Q: The target is the heme-degrading monooxygenase HmoA from Actinomycetes: MIEIGDLDRSAPYLARLQGSDDGQSVTLINTFVVLEGEIDKALDTWRRDSTVMRTKPGFISTQLHRSIGDSRVLTNVAVRESLTALRNAFSSEEFQSLLPLYPDGSIAYPVVVRKVAVPGVCVA

The starting antibody Fv, numbered sequentially along each chain, is: VH: QVQLVQSGAEVKKPGASVKVSCKASGYNISYSLMHWVRQAPGQGLEWMGYILAGEGYIKYNEKFRGKATMTSDTSASTAYMELSSLRSDDTAVYYCARQLNVFGYDDYWGQGTTVTVSS VL: DIVMTQSPSTLSASVGDRVTITCKASQDINFNLAWYQQKPGKAPKLLISDYNILQSGVPSRFSGSGSGTEFTLTISSLQPDDFATYFCQQKFGSSFTFGQGTKLEIK

The two are predicted to dock like this:
Amino acid sequence: MIEIGDLDRSAPYLARLQGSDDGQSVTLINTFVVLEGEIDKALDTWRRDSTVMRTKPGFISTQLHRSIGDSRVLTNVAVRESLTALRNAFSSEEFQSLLPLYPDGSIAYPVVVRKVAVPGVCVA
Amino acid sequence: QVQLVQSGAEVKKPGASVKVSCKASGYNISYSLMHWVRQAPGQGLEWMGYILAGEGYIKYNEKFRGKATMTSDTSASTAYMELSSLRSDDTAVYYCARQLNVFGYDDYWGQGTTVTVSS
Amino acid sequence: DIVMTQSPSTLSASVGDRVTITCKASQDINFNLAWYQQKPGKAPKLLISDYNILQSGVPSRFSGSGSGTEFTLTISSLQPDDFATYFCQQKFGSSFTFGQGTKLEIK
């Protein structure tokens, strides 16, 4: 079964999902690590749960990435129309029921993000 | 209303088998985990494993692999746990418990089934 | 297996007291901890999930805190209904282990 780790424990992912929604789109950057030899099972499970997530309200896009070098690290970048839409999709029975199928020892590090403007470098 | 109703108490001799049932109502058992937890007399709680009925996926605590067999019948909304080759130290109360969300916890419990193994 | 160690094993207190029960994990479990209450002859009852999320119908005098390896259940003002055994549980590892329990007794 997959577990959640938090890169910043002052901002836990599950608590952030319950936070105030300002109505703006949100980006989920979800990096997850699987044990040696488990990548194909993880990819198949991701295919199933992302098929469900695409059917839920507010879906905009998703793109799965794998760290180069035949790595055990996958990163999903997904966009949804609002925090509330993300929370509802994440909490759905159809999505939740697929999460036990991830290989044991899998840990996800999800972060809900928005663009930040840095002068001279990037815009929001 | 979510409810879990377990089968009645059992008294068994060493070497016998017992099958405990847990009938669920008020939700679809195909989408959630059903845990089994034992409590020996005067002791704490010990997690035995879970079944995800809709996928047929079962996770055992390795201590109980080969001792316990978990099954379900989704058309009857019922989970089962069978104990084989009973010994006196299998005497305990056995609970079923629902977990709705994977990152949630066991929010509804059956009333418990007492299994007594005595010679 | 991740070992969950509760302290104290037994706690004597009076109605109105503030009590604290601690649960220590043998490894980092992030926030994956729950607290249960069990009265004699009854099934456990979930009080707090995800270390600090109070379940529906649970009085606000119950609270949880912590992360990583140390977690705390606090009852701010004991009521007669609160004398019971309390268990923590983690669901981070491959086995979902309980603490050994803390029996809260009337003084």
């Amino acid at each position: 079964m997959i577990e959640i780790g938090d890169l910043d424990r002052s901002a836990p992912y599950l608590a952030r999902l319950q936070g105030s929604d300002d109505g703006q789109s949100v980006t989920l950057i979800n990096t997850f690590v699987v044990l040696e030899g488990e990548i194909d099972k993880a990819l198949d499970t991701w295919r199933r749960d992302s098929t469900v997530m695409r059917t839920k309200p507010g879906f905009i896009s998703t793109q799965l990435h794998r760290s180069i070098g035949d790595s055990r690290v996958l990163t999903n970048v997904a966009v949804r129309e609002s925090l509330t839409a993300l929370r509802n999709a994440f909490s759905s029975e159809e999505f939740q029921s697929l999460l036990p199928l991830y290989p044991d020892g899998s840990i996800a590090y999800p972060v809900v993000v928005r663009k930040v403007a840095v002068p001279g470098v990037c815009v929001a | 209303q979510v409810q879990l109703v377990q089968s009645g108490a059992e008294v068994k001799k060493p070497g016998a088998s017992v099958k405990v049932s847990c009938k669920a109502s008020g939700y679809n058992i195909s989408y959630s985990l059903m845990h089994w937890v034992r409590q020996a007399p005067g002791q704490g709680l010990e997690w035995m494993g879970y079944i995800l009925a809709g996928e047929g996926y079962i996770k055992y605590n390795e201590k109980f692999r080969g001792k316990a067999t978990m099954t379900s019948d989704t058309s009857a909304s019922t989970a089962y746990m069978e104990l084989s080759s009973l010994r006196s130290d299998d005497t305990a109360v056995y609970y079923c418990a629902r977990q709705l969300n994977v990152f949630g916890y066991d929010d509804y419990w059956g009333q418990g089934t007492t299994v007594t193994v005595s010679s | 297996d991740i070992v969950m160690t509760q302290s104290p094993s037994t706690l004597s207190a009076s109605v109105g007291d503030r009590v604290t029960i601690t649960c220590k994990a043998s490894q980092d479990i992030n926030f994956n901890l729950a607290w249960y209450q069990q009265k004699p002859g009854k099934a456990p009852k979930l009080l707090i999930s995800d270390y600090n999320i109070l379940q529906s119908g649970v009085p606000s005098r119950f609270s949880g805190s912590g992360s990583g390896t140390e977690f705390t259940l606090t009852i701010s003002s004991l009521q007669p209904d609160d004398f019971a055994t309390y268990f923590c549980q983690q669901k981070f590892g491959s086995s979902f282990t309980f603490g050994q329990g803390t029996k809260l007794e009337i003084k």

A: All structures and outcomes here are computed predictions, not measurements, and real binding may differ.

Q: If we swap in L:N32->K, in the light chain's CDR-L1, does the binder hold onto the target any differently?

A: Yes, it is predicted to lose much of its hold. The asparagine only grazes the target's E3 and I4, and with lysine no reliable pose emerges. A long, charged side chain may not fit here, despite the nearby glutamate. The starting sequence remains the working design.

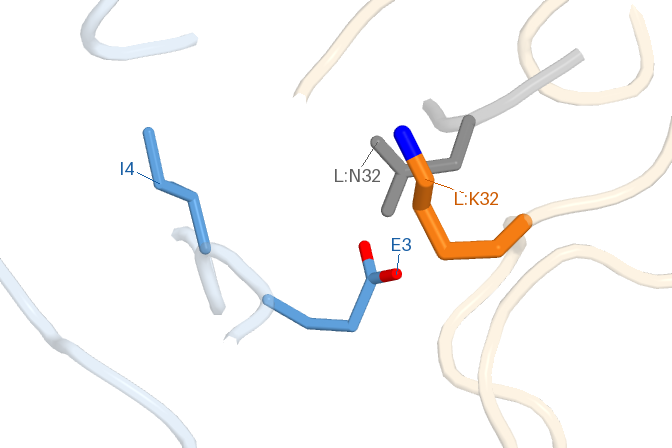
L:N32->K beside target E3 and I4, with the old side chain gray, the new one orange and target residues blue. The close-ups each come from a single predicted structure, whose polar contacts are dashed; some don't hold up in repeat predictions, and the text doesn't count them.

Q: How does H:Y31->L, in the heavy chain's CDR-H1, fare compared with the working design?

A: It fares about equally in the prediction. Tyrosine rests against target E93 and S97, while leucine reaches only E93, and H:N101 loses touch with target Q96. Those lost contacts seem dispensable, but the mutation brings no gain and is not kept.

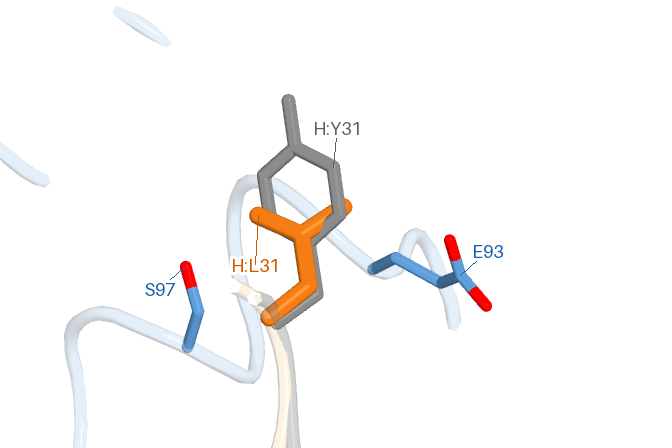
H:Y31->L with target E93 and S97.

Q: Pick the right word for binding with H:F103->Y, in CDR-H3: stronger or weaker?

A: Neither; predicted binding is about equal. Both rings sit against target E3, I4, L14, F90 and L99. Tyrosine adds target M1 and trades packing on I2 for a hydrogen bond to its backbone. Elsewhere, H:Y57 gains target P100, but H:Y50 and L:F96 leave M1, and H:N101 leaves Q96. The gains and losses may cancel, and phenylalanine stays.

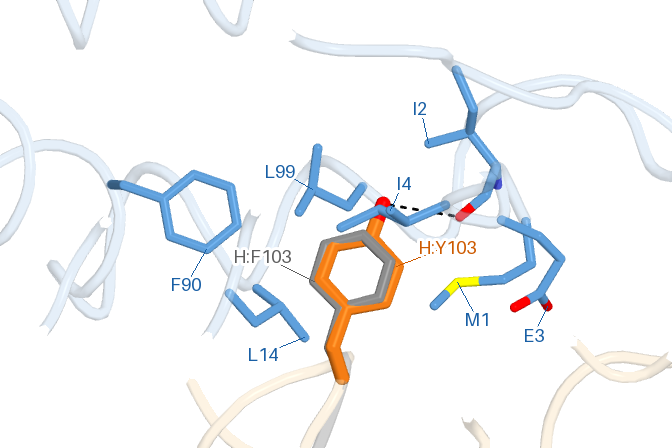
H:F103->Y among target M1, I2, E3, I4, L14, F90 and L99.

Q: Does L:N30->Y, in CDR-L1, reduce the binder's affinity?

A: No, it raises the predicted affinity. Asparagine hydrogen-bonds to target D6, R9 and the backbone of I4. Tyrosine gives up those bonds and lies across G5, D6 and R9. Meanwhile L:N32 takes over the bond to the I4 backbone, L:F31 gains target A11, and L:Y51 meets target P12. The broad ring probably helps seat the light chain along this stretch. This variant becomes the working design.

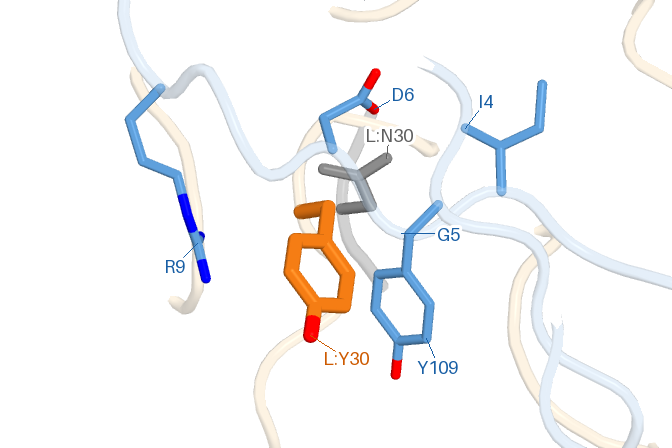
L:N30->Y with target I4, G5, D6, R9 and Y109.

Q: Does binding get worse or better with L:Y30->S at that same position?

A: Much worse, the prediction says. Serine hydrogen-bonds to target D6, including its backbone, but loses the ring's packing across G5, D6 and R9. Since asparagine and serine both form hydrogen bonds and both trail tyrosine, covering this surface appears to matter more. Tyrosine stays.

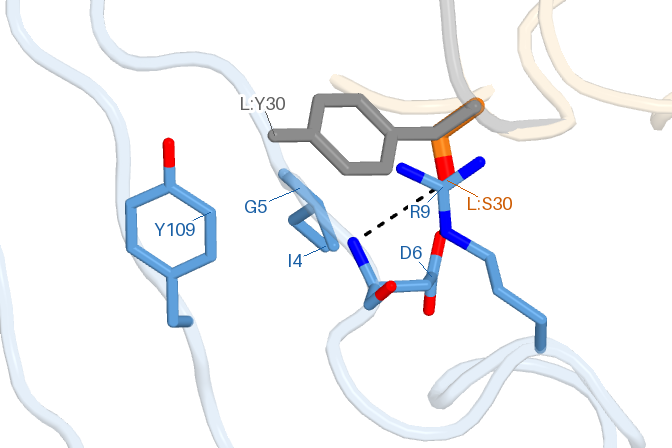
L:Y30->S with target I4, G5, D6, R9 and Y109.

Q: If we put in L:F31->W next door, does the binder hold on any differently?

A: Yes, its expected hold is far weaker. Phenylalanine nestles against D6, R9, A11 and P12 in a target loop, whereas the tryptophan variant cannot be placed with confidence. The larger ring may be too bulky for that space, and the mutation is dropped.

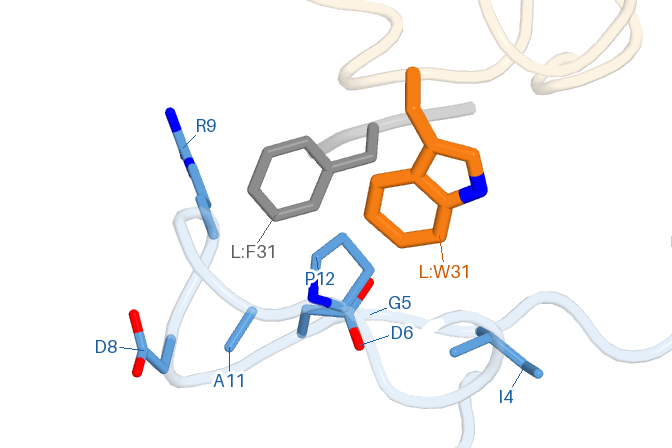
L:F31->W near target D6, R9, A11 and P12.

Q: How does L:D28->Q, also in CDR-L1, fare against the working design?

A: It is predicted to fare far worse. Aspartate forms a salt bridge with target R9. Glutamine is longer and neutral, and the variant has no dependable pose. Losing the charge pair is a plausible cause, and aspartate is retained.

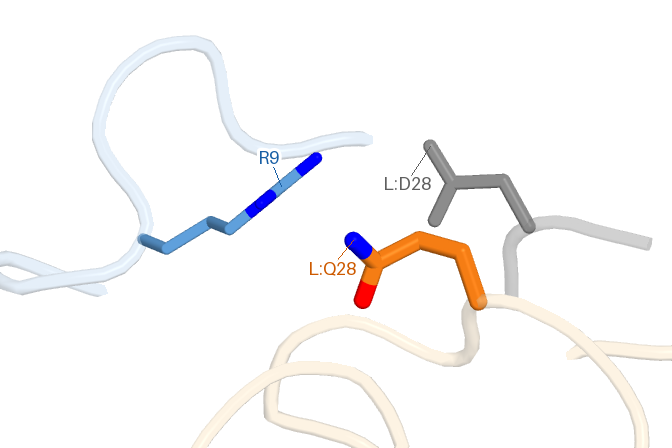
L:D28->Q with target R9.

Q: Stronger or weaker with L:D28->S?

A: Far weaker, as modelled, so it is set aside. Serine is small and polar but cannot replace the salt bridge to target R9, and again the complex is uncertain. With both a longer and a shorter neutral residue falling behind, polarity alone seems insufficient.

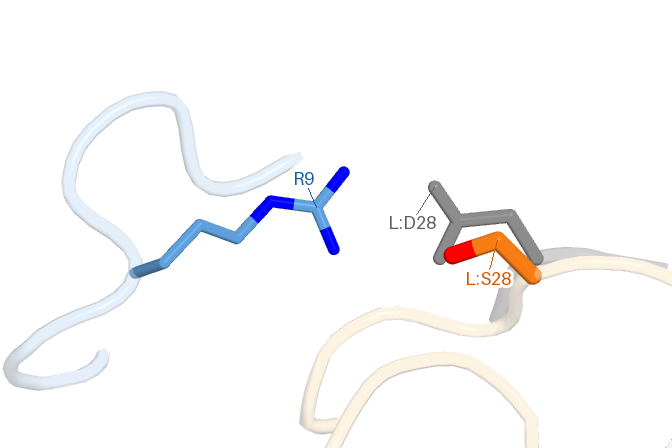
L:D28->S with target R9, the variant laid onto the earlier design's pose.

Q: Does L:F31->R reduce affinity for the target?

A: Yes, it sharply reduces the computed affinity. The ring that lies against target D6, R9, A11 and P12 is gone, and no trustworthy arrangement takes its place. Arginine could in principle pair with D6, but it would also bring positive charge near R9. Taken with tryptophan, this suggests that the site prefers a compact, nonpolar ring. The working design is unchanged.

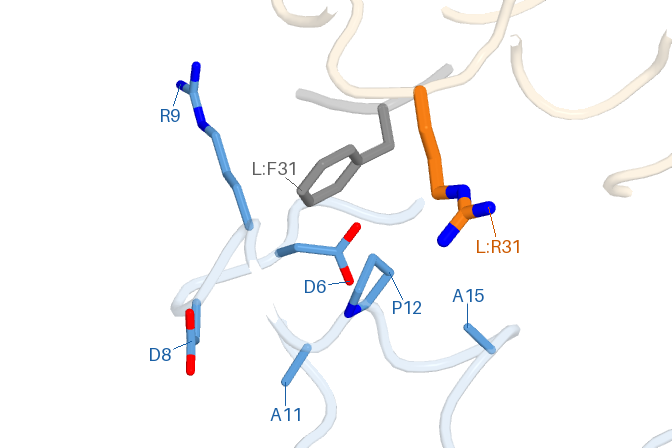
L:F31->R with target D6, D8, R9, A11, P12 and A15.

Q: Does binding get worse or better with H:Y31->L, now that the working design carries L:Y30?

A: Better, by the prediction. As before, leucine keeps target E93 and lets go of S97, and H:N101 leaves target Q96. This time H:V102 gains target F90 and S91, giving up M1 and its backbone hydrogen bond to Q96, while H:Y57 reaches target P100. The smaller residue may let the heavy chain settle differently against the target's helices. The same mutation is neutral in the starting design, so its value appears to depend on L:Y30. It joins the working design.

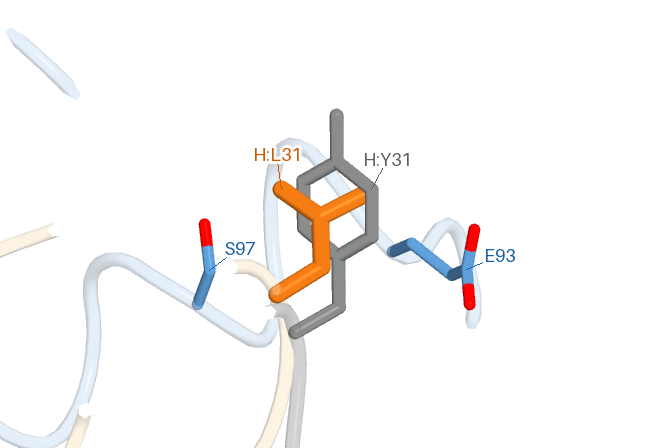
H:Y31->L beside target E93 and S97.

Q: With L:S94->G, in CDR-L3, does the binder's hold change?

A: Yes, it is expected to loosen. Serine has no steady contact, while glycine makes a backbone hydrogen bond to target E3. However, the heavy chain slips back toward its earlier contacts with target M1, Q96 and S97, as H:V102 loses F90 and S91 and H:Y57 loses P100. The new bond apparently does not repay that trade, and glycine may also make the loop floppier. Serine stays.

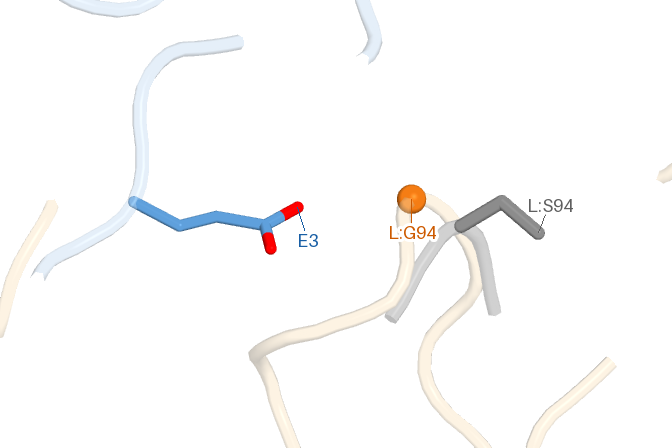
L:S94->G with target E3.

Q: How does L:F92->L, in the same loop, compare with the working design?

A: It fares far worse in the prediction. Phenylalanine covers E3, I4 and I107 on the target's strands, and the leucine variant finds no convincing pose. Leucine is still hydrophobic, so the ring's reach and flat face are probably what count. The mutation is not carried forward.

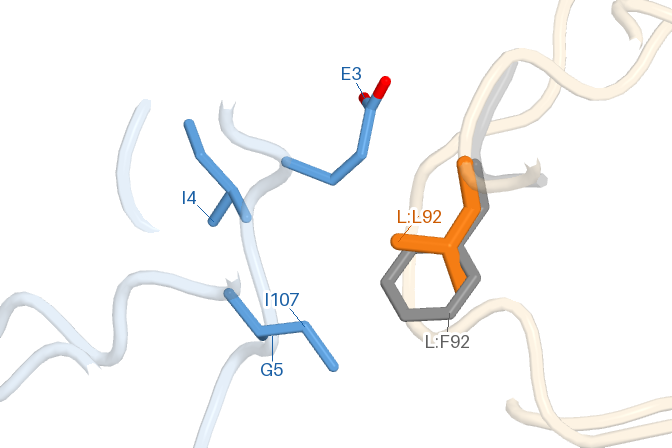
L:F92->L with target E3, I4, G5 and I107, the variant laid onto the earlier design's pose.

Q: Which word fits binding with L:D28->E, stronger or weaker?

A: Weaker, and by a large predicted margin, even though glutamate keeps the salt bridge to target R9. Across the interface, H:V102 returns to target M1 and its Q96 hydrogen bond at the expense of F90 and S91. H:L31 regains target S97, and H:Y57 loses target P100. The extra length may nudge the whole binder, though these contacts do not fully explain so large a drop. Charge alone seems not to be enough, and aspartate stays.

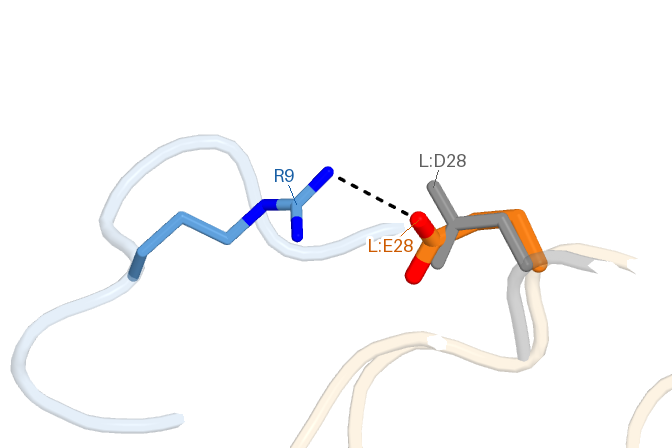
L:D28->E with target R9.

Q: Does H:N101->L, in CDR-H3, lower the affinity?

A: Yes, the modelled affinity falls steeply. In the working design this asparagine has no lasting contact with the target. Leucine reaches L14, L17 and Q18 on a target helix, but the pose shifts. H:V102 loses target S91 while regaining its bond to Q96, H:F103 loses target R87, and L:F31 loses target A11. The added packing seems to pull the binder out of a better position, so asparagine remains.

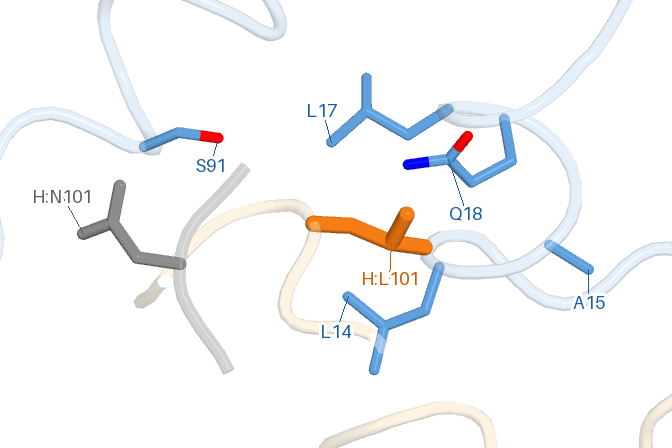
H:N101->L with target L14, A15, L17, Q18 and S91, the old binder laid onto the new pose.

Q: Does binding get worse or better with L:F31->R, now that H:L31 is in place?

A: Much worse, according to the prediction. As in the earlier trial, replacing the ring that meets target D6, R9, A11 and P12 leaves no credible pose. The heavy-chain mutation does not appear to relax this site's preference, and phenylalanine is kept.

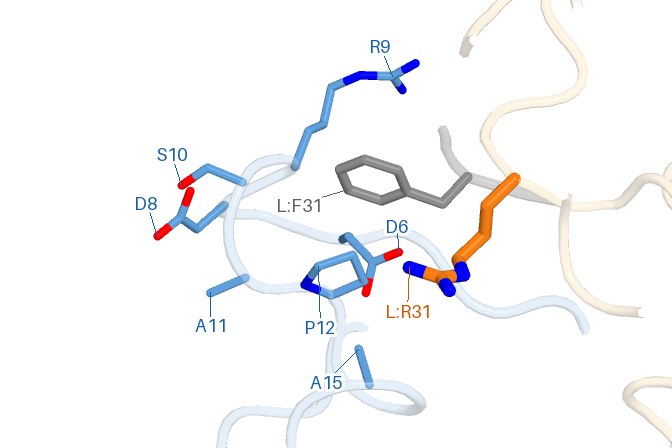
L:F31->R with target D6, D8, R9, S10, A11, P12 and A15.

Q: Which design comes out best overall?

A: The one carrying L:N30->Y and H:Y31->L. It is predicted to bind far better than the start, with moderate confidence in the modelled interface. Its sequence is: VH: QVQLVQSGAEVKKPGASVKVSCKASGYNISLSLMHWVRQAPGQGLEWMGYILAGEGYIKYNEKFRGKATMTSDTSASTAYMELSSLRSDDTAVYYCARQLNVFGYDDYWGQGTTVTVSS VL: DIVMTQSPSTLSASVGDRVTITCKASQDIYFNLAWYQQKPGKAPKLLISDYNILQSGVPSRFSGSGSGTEFTLTISSLQPDDFATYFCQQKFGSSFTFGQGTKLEIK

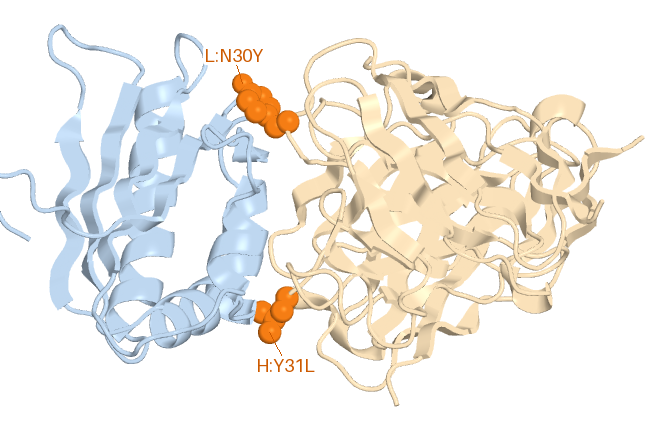
The whole final complex, with the target pale blue, the binder pale orange and the side chains that differ from the start as orange spheres.

Q: So what does this target want from a binder?

A: The predictions favor a closely fitted light chain along the target's stretch from E3 to P12. That means a short acid at L:D28 facing R9, a broad ring at L:Y30 over G5, D6 and R9, and phenylalanine at both L:F31 and L:F92. The small, neutral L:N32 bonds to the target's I4 backbone.

On the heavy chain, they favor leucine at H:L31 once L:Y30 is present, with H:V102 against target F90 and S91. H:F103 ends up against target L14, L17, Q18, R87 and S91, and tyrosine is tolerated there in the starting design. H:E55 and H:K59 form salt bridges with target R48 and D104 respectively, though no trial tests them.

The predictions argue against neutralizing or lengthening L:D28, small polar residues in place of L:Y30, tryptophan or arginine at L:F31, lysine at L:N32 and leucine at L:F92. They also disfavor glycine at L:S94 and leucine at H:N101, where a new local contact comes with lost packing elsewhere.